The target is the sulfur carrier protein TusA from Methanocorpusculaceae.

Target sequence: MTETLDITGKVCPICLLAVDKELKKLSSGEELVVVCDHAPAATASIPEYCENRNHRCSVKMIENGLWEISITKN

Starting binder: SEIYDADDEELLREIGRVVRVDAEGNRIVWIGPARDDNGRRVFWIAIMVREGDRALIAVVGQIFKSRRAAERYADDNYERLVAEVRAALQ

Modelled complex:
């Protein structure tokens, strides 16, 4: 199951709060796809959050200033 | 301020520091670091208010260039921020 979350226009800590809330609704192995336009969150904060929880995380810039983060819940 | 469900207390403790707690643990203020769009260090404020089995978290709508400025704002505006969250609990 794959869910999507659009956090464009948001900055931290709001970006992490939104990601954490959505992941809590998912079961292990399910995927969350996050769209984010805040570089510190997309390239550092969200990946670090995922690493600390052993979630699988990949980051892709889909256009200038816009990232898609694919998270598979541990 | 943006309002969130209180499920995020554990995350706030991870990414920020508790700077104020009432006697019952029903009102908690966090301050923590973040980066703005230019990569500069800034500080945010969040406050949880719990009433019975319901709780909400407000993230203050402005950021601060220093921890001291965030602390001063949180102290100066504590009761107003509590009232804002309580209104949202209605």
């Amino acid at each position: 199951m794959t869910e999507t979350l659009d956090i464009t226009g948001k900055v931290c800590p709001i970006c992490l709060l939104a990601v954490d809330k959505e992941l809590k609704k998912l079961s292990s192995g399910e995927e969350l796809v996050v769209v984010c336009d805040h570089a510190p969150a997309a390239t550092a904060s969200i990946p670090e959050y995922c690493e600390n929880r052993n979630h699988r995380c990949s980051v892709k810039m889909i256009e200038n200033g816009l990232w898609e983060i694919s998270i598979t819940k541990n | 301020s943006e309002i969130y469900d209180a499920d995020d207390e554990e995350l706030l403790r991870e990414i920020g520091r508790v700077v104020r707690v009432d006697a019952e643990g029903n009102r908690i203020v966090w301050i923590g670091p973040a980066r703005d769009d230019n990569g500069r260090r800034v500080f945010w404020i969040a406050i949880m208010v719990r009433e019975g089995d319901r709780a909400l978290i407000a993230v203050v709508g402005q950021i601060f260039k220093s921890r001291r400025a965030a602390e001063r704002y949180a102290d100066d505006n504590y009761e107003r921020l509590v009232a804002e969250v309580r209104a949202a609990l209605q």

All structures and outcomes here are computed predictions, and none has been checked by experiment.

## Design 1: D8K/V59Y

Binder D8 lay against target L17, near the like-charged D20, while binder V59 touched target P13 and I14. Carrying D8K/V59Y, the binder was predicted to bind far worse than the start, which remained the working design.

K8 formed a salt bridge with target D20 but sat near positive K24. Y59 kept the valine's partners, yet binder E2 and Y4 came off target I14, and binder L12 off target L17. The bulky tyrosine may have wedged this patch apart, though neither mutation was tested alone.

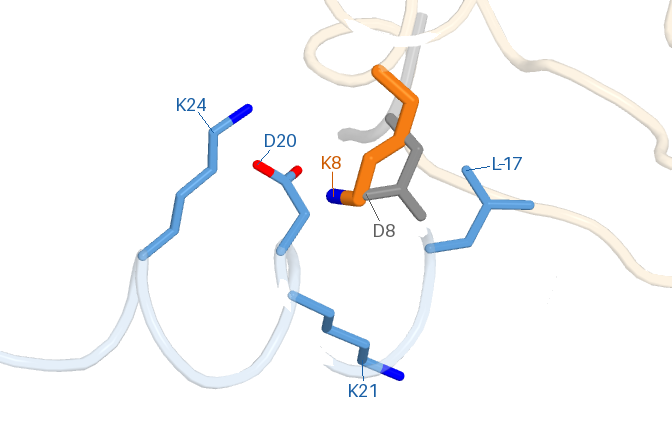
D8K beside target L17, D20, K21 and K24, with the old side chain gray, the new one orange and target residues blue. Each close-up shows one of several predicted models, with close polar atoms joined by dashes; a bond that most other predictions lack is treated as absent in the text.

## Design 2: D5S

Binder D5, in a loop, made a salt bridge with target K21. So, D5S versus the working design: predicted binding was about the same, and D5 stayed. Serine made no lasting contact, suggesting that the bridge was worth little.

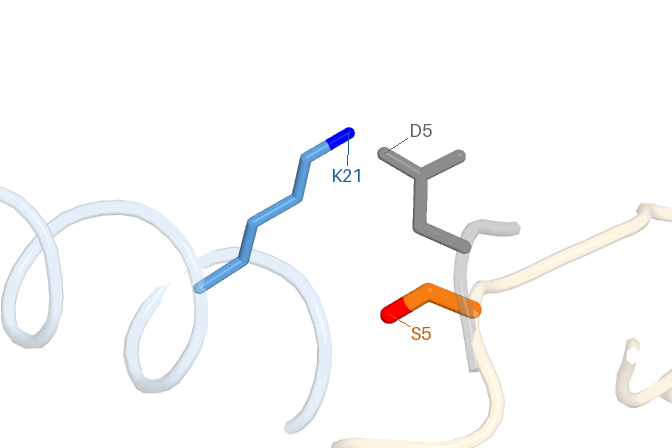
D5S with target K21.

## Design 3: I63H

Binder I63, another loop residue, had no stable partner on the target. With I63H in the binder, predicted affinity rose, and the mutation was carried forward. Histidine rested against target V11 and hydrogen-bonded to the backbone of C12. That bond, impossible for an isoleucine side chain, probably anchored the loop.

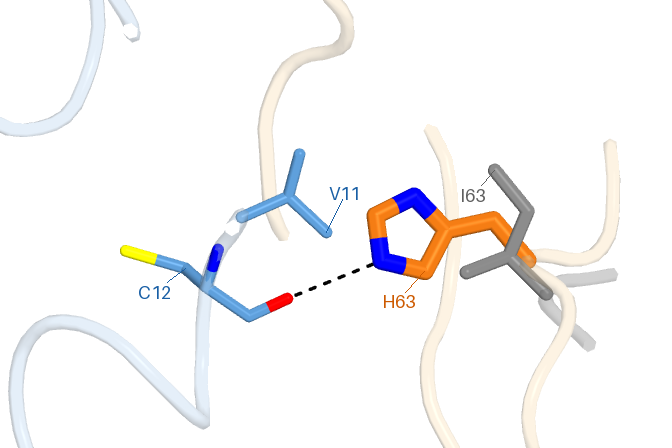
I63H with target V11 and C12.

## Design 4: W44Y

Binder W44, on strand 4, sat against target P13. The W44Y variant was one to drop, with far weaker predicted binding. Tyrosine touched target C12 instead, binder L12 and W30 met target P13, and binder Y4 lost target I14. Proline rings stack well on aromatic faces, and the smaller ring probably could not match tryptophan's reach.

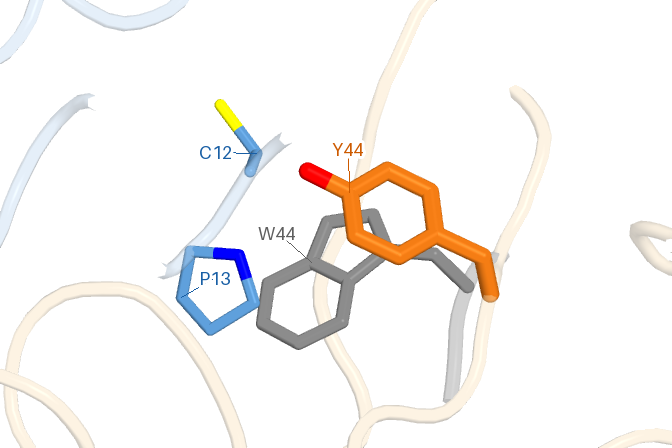
W44Y with target C12 and P13, the old binder laid onto the new pose.

## Design 5: L11A/E14N

On helix 1, binder L11 nestled among target L16, L17, D20 and Y49, while binder E14 hydrogen-bonded to target N52 and paired with R53. Carrying L11A/E14N, the binder was modelled as far weaker, and both mutations were discarded.

Alanine no longer reached target L16 or Y49. N14 hydrogen-bonded to target D20 and made a backbone hydrogen bond with R53, but the salt bridge was gone. Lost hydrophobic packing, lost charge pairing or both could have been responsible.

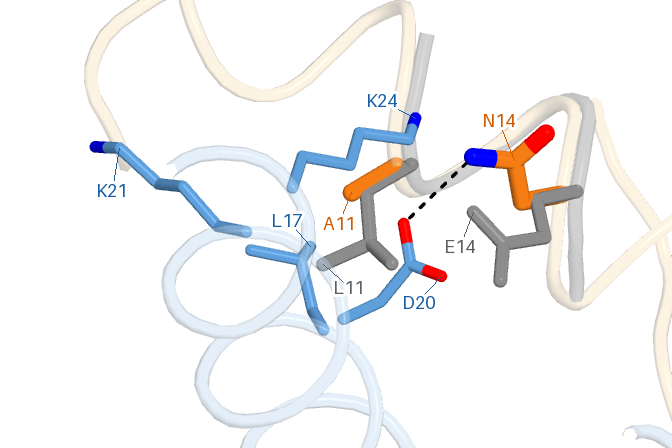
L11A/E14N with target L17, D20, K21 and K24, the old binder laid onto the new pose.

## Design 6: G39F

Binder G39, on strand 4, made no persistent contact. Set against the working design, G39F was predicted to bind tighter, and it was kept. The ring covered target A39 and P40, probably burying nonpolar surface that glycine had left open.

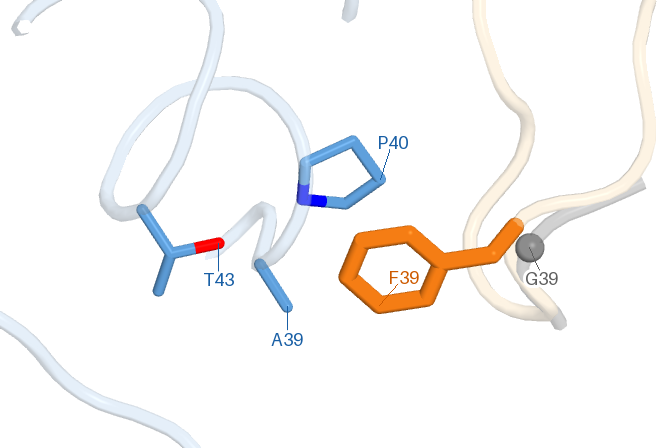
G39F with target A39, P40 and T43.

## Design 7: W44A

Binder W44 still leaned on target P13. When W44A went in, computed affinity fell sharply, so tryptophan stayed. Alanine held no contact, binder Y4 lost target I14, and binder R35 lost its backbone hydrogen bond with target H38. As with W44Y, the effects spread, suggesting that the large ring helped seat the whole binder.

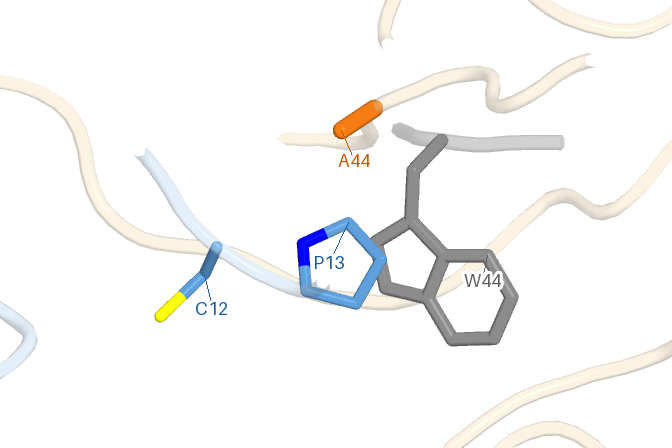
W44A with target C12 and P13.

## Design 8: Y4F

Binder Y4, on strand 1, now touched target I14 and L17. The Y4F variant brought no real predicted gain or loss and was not adopted. Phenylalanine kept the same partners, so the hydroxyl appeared dispensable.

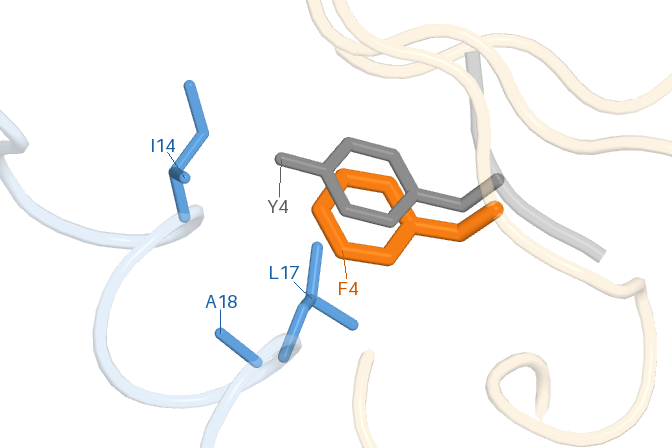
Y4F with target I14, L17 and A18.

## Design 9: D36L/F39D

Binder D36, on strand 3, grazed target H38 and P40, and binder F39 covered target A39 and P40. Carrying D36L/F39D, the binder was expected to bind far worse, and the pair was rejected.

L36 remained peripheral, D39 found no partner, and binder E2 lost its salt bridge with target K10. Swapping a ring for a charge beside a nonpolar patch was the likelier cause, although D36L may have contributed.

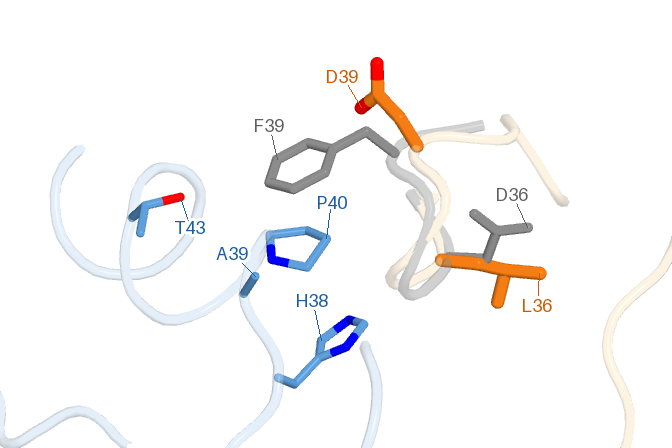
D36L/F39D with target H38, A39, P40 and T43.

## Design 10: F39I

Here binder F39, lying across target A39 and P40, changed alone. Compared with the working design, F39I was predicted to bind more weakly, so F39 stayed. Isoleucine reached only target P40, and the bridge from binder E2 to target K10 again disappeared. Hydrophobicity alone seemed insufficient without the ring's breadth.

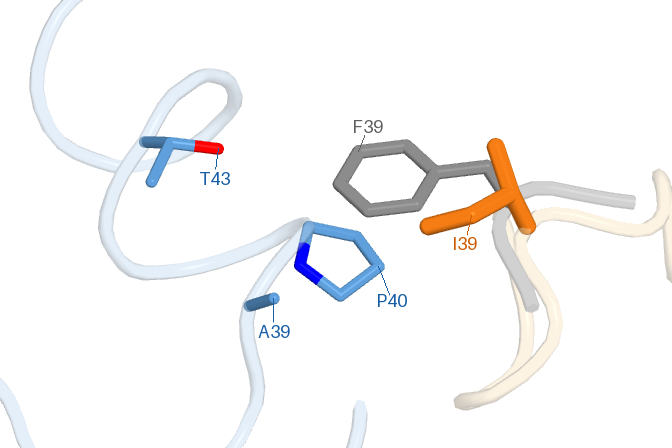
F39I with target A39, P40 and T43.

## Design 11: Y4L/L12K

Binder Y4 contacted target I14 and L17, and binder L12, on helix 1, also met L17. With Y4L/L12K in place, predicted affinity dropped steeply, and neither mutation was kept. The binder could not be placed reliably, so no contacts explain the result. A lysine charge against hydrophobic surface is a plausible cost, as is the missing ring.

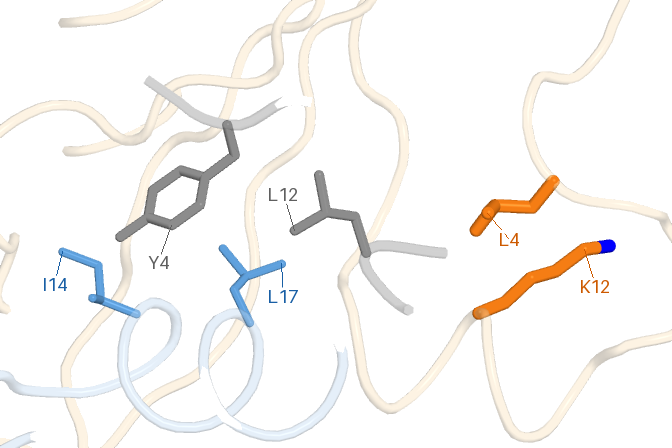
Y4L/L12K with target I14 and L17, the variant laid onto the earlier design's pose.

## Design 12: F39G/H63D

Binder F39 covered target A39 and P40, while binder H63 engaged target V11 and the C12 backbone. The F39G/H63D variant was a drop, predicted to bind worse. Neither new residue held on to the target, although binder Q62 picked up target V11. Design 6 had already favored phenylalanine over glycine, so the aspartate's share was unclear.

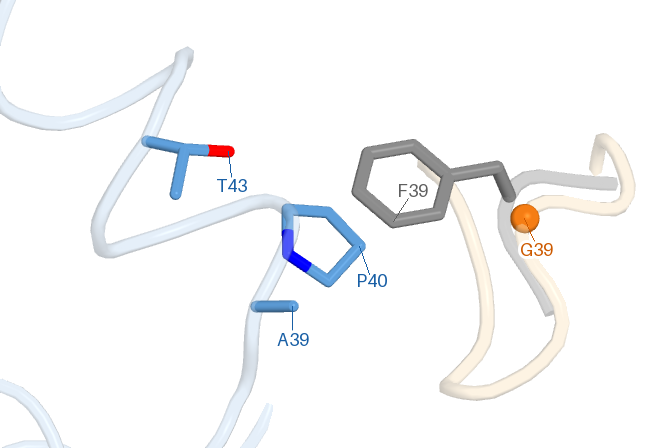
F39G with target A39, P40 and T43.

## Design 13: D37N

The binder's loop residue D37 hydrogen-bonded to target H38. Carrying D37N, the binder was predicted to bind much like the working design, which stayed unchanged. Asparagine preserved the bond, suggesting that it needed no negative charge. Binder Y4 slipped off target I14 without evident cost.

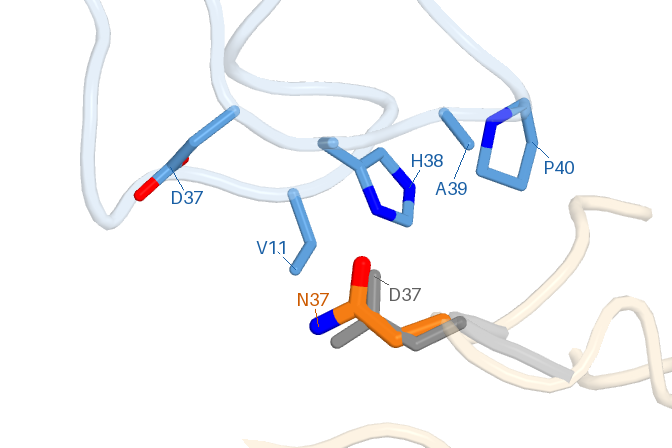
Binder D37N with target V11, D37, H38, A39 and P40.

## Design 14: H63I

This reversion replaced binder H63, which touched target V11 and bonded to the C12 backbone. So, H63I versus the working design: modelled binding was weaker, and histidine stayed. Isoleucine lost these interactions with no changes elsewhere, supporting the interpretation of design 3.

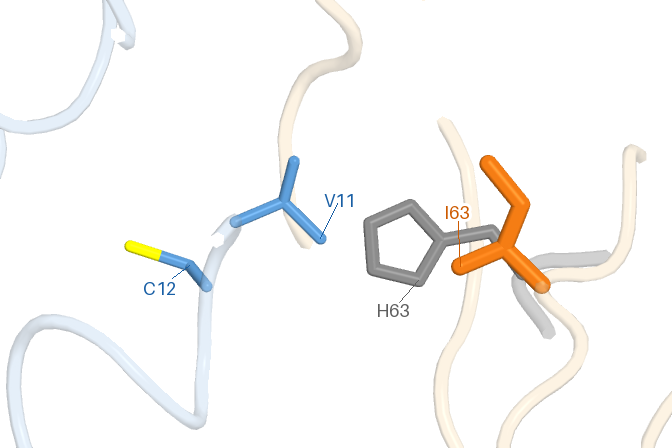
H63I with target V11 and C12.

## Design 15: H63Q

Binder H63, beside target V11 and C12, next became glutamine. When H63Q went in, predicted affinity roughly held, and the working design kept histidine. Glutamine gave up target V11 but retained the bond to the C12 backbone, so that bond probably mattered more than the packing.

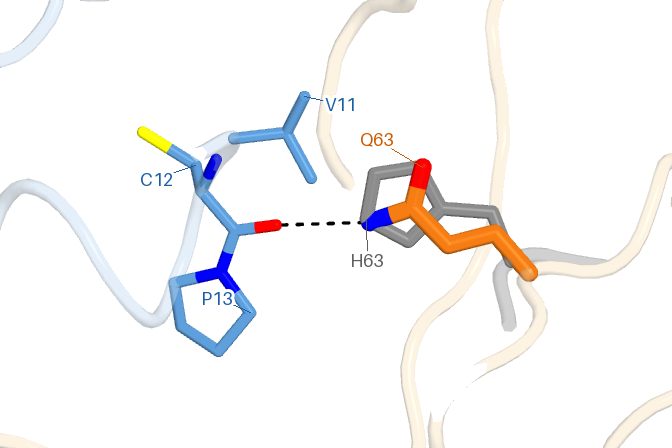
H63Q with target V11, C12 and P13.

## Design 16: L11A/W44L

Binder L11 sat among target L16, L17, D20 and Y49, and binder W44 against target P13. The L11A/W44L variant was one to discard, with far worse computed binding.

The binder shifted on the target. A11 only brushed target L17 and D20, L44 met target C12, and binder E2 lost target K10 and I14. Shrinking both large side chains probably unseated the interface, though their shares could not be separated.

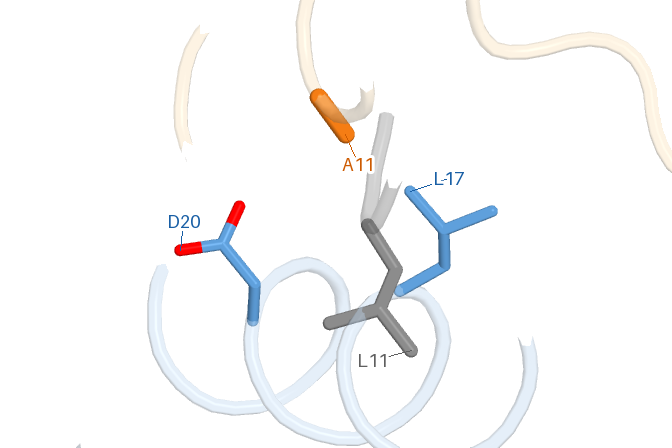
L11A with target L17 and D20, the old binder laid onto the new pose.

## Design 17: Y4F/D8S

Binder Y4 lay on target I14 and L17, while binder D8 touched target L17 close to negative D20. Carrying Y4F/D8S, the binder was predicted to bind better, and both mutations were kept.

F4 retained the ring contacts, and S8 only skimmed target L17 and K24. Since Y4F alone had been neutral, the gain probably came from D8S relieving charge repulsion, though the mutations may have cooperated. D8K had also removed that acid, but it added a positive charge near target K24 and came with V59Y.

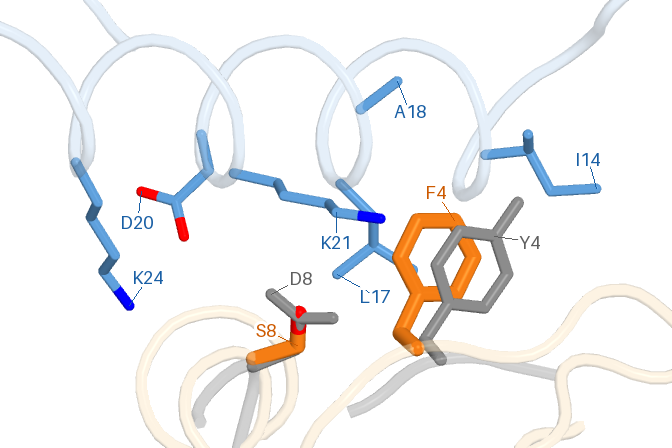
Y4F/D8S with target I14, L17, A18, D20, K21 and K24.

## What the predictions favor

The best design was design 17, which carried Y4F/D8S/G39F/I63H relative to the start and was predicted to bind far better than it.

Final binder: SEIFDADSEELLREIGRVVRVDAEGNRIVWIGPARDDNFRRVFWIAIMVREGDRALIAVVGQHFKSRRAAERYADDNYERLVAEVRAALQ

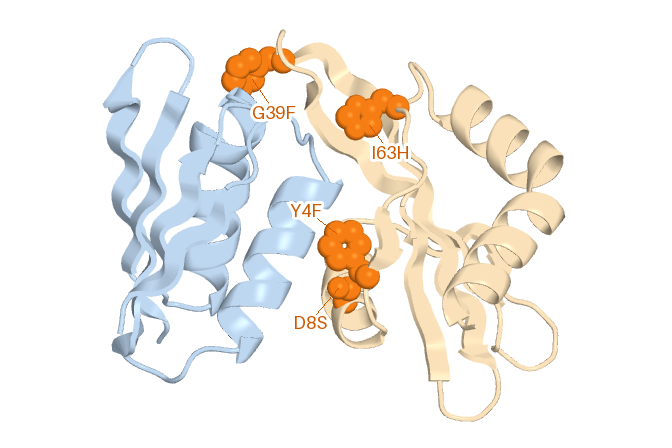
The final complex, with the target pale blue, the binder pale orange and side chains that differ from the start as orange spheres.

The predictions favor broad nonpolar coverage of target P13, I14, L16 and L17. The clearest requirement is tryptophan at binder position 44. Binder L11, L12, V59 and an aromatic ring at 4 also look worth keeping, although the evidence comes from paired mutations. Beyond that patch, the modelled interface prefers phenylalanine at binder 39 over target A39 and P40, histidine or glutamine at binder 63 to bond with the target's C12 backbone, and probably a small neutral residue at binder 8.

The predictions argue against shrinking the large hydrophobic side chains and, less firmly, against putting charges on nonpolar patches or an acid beside target D20. The charges at binder 5 and 37 appear optional.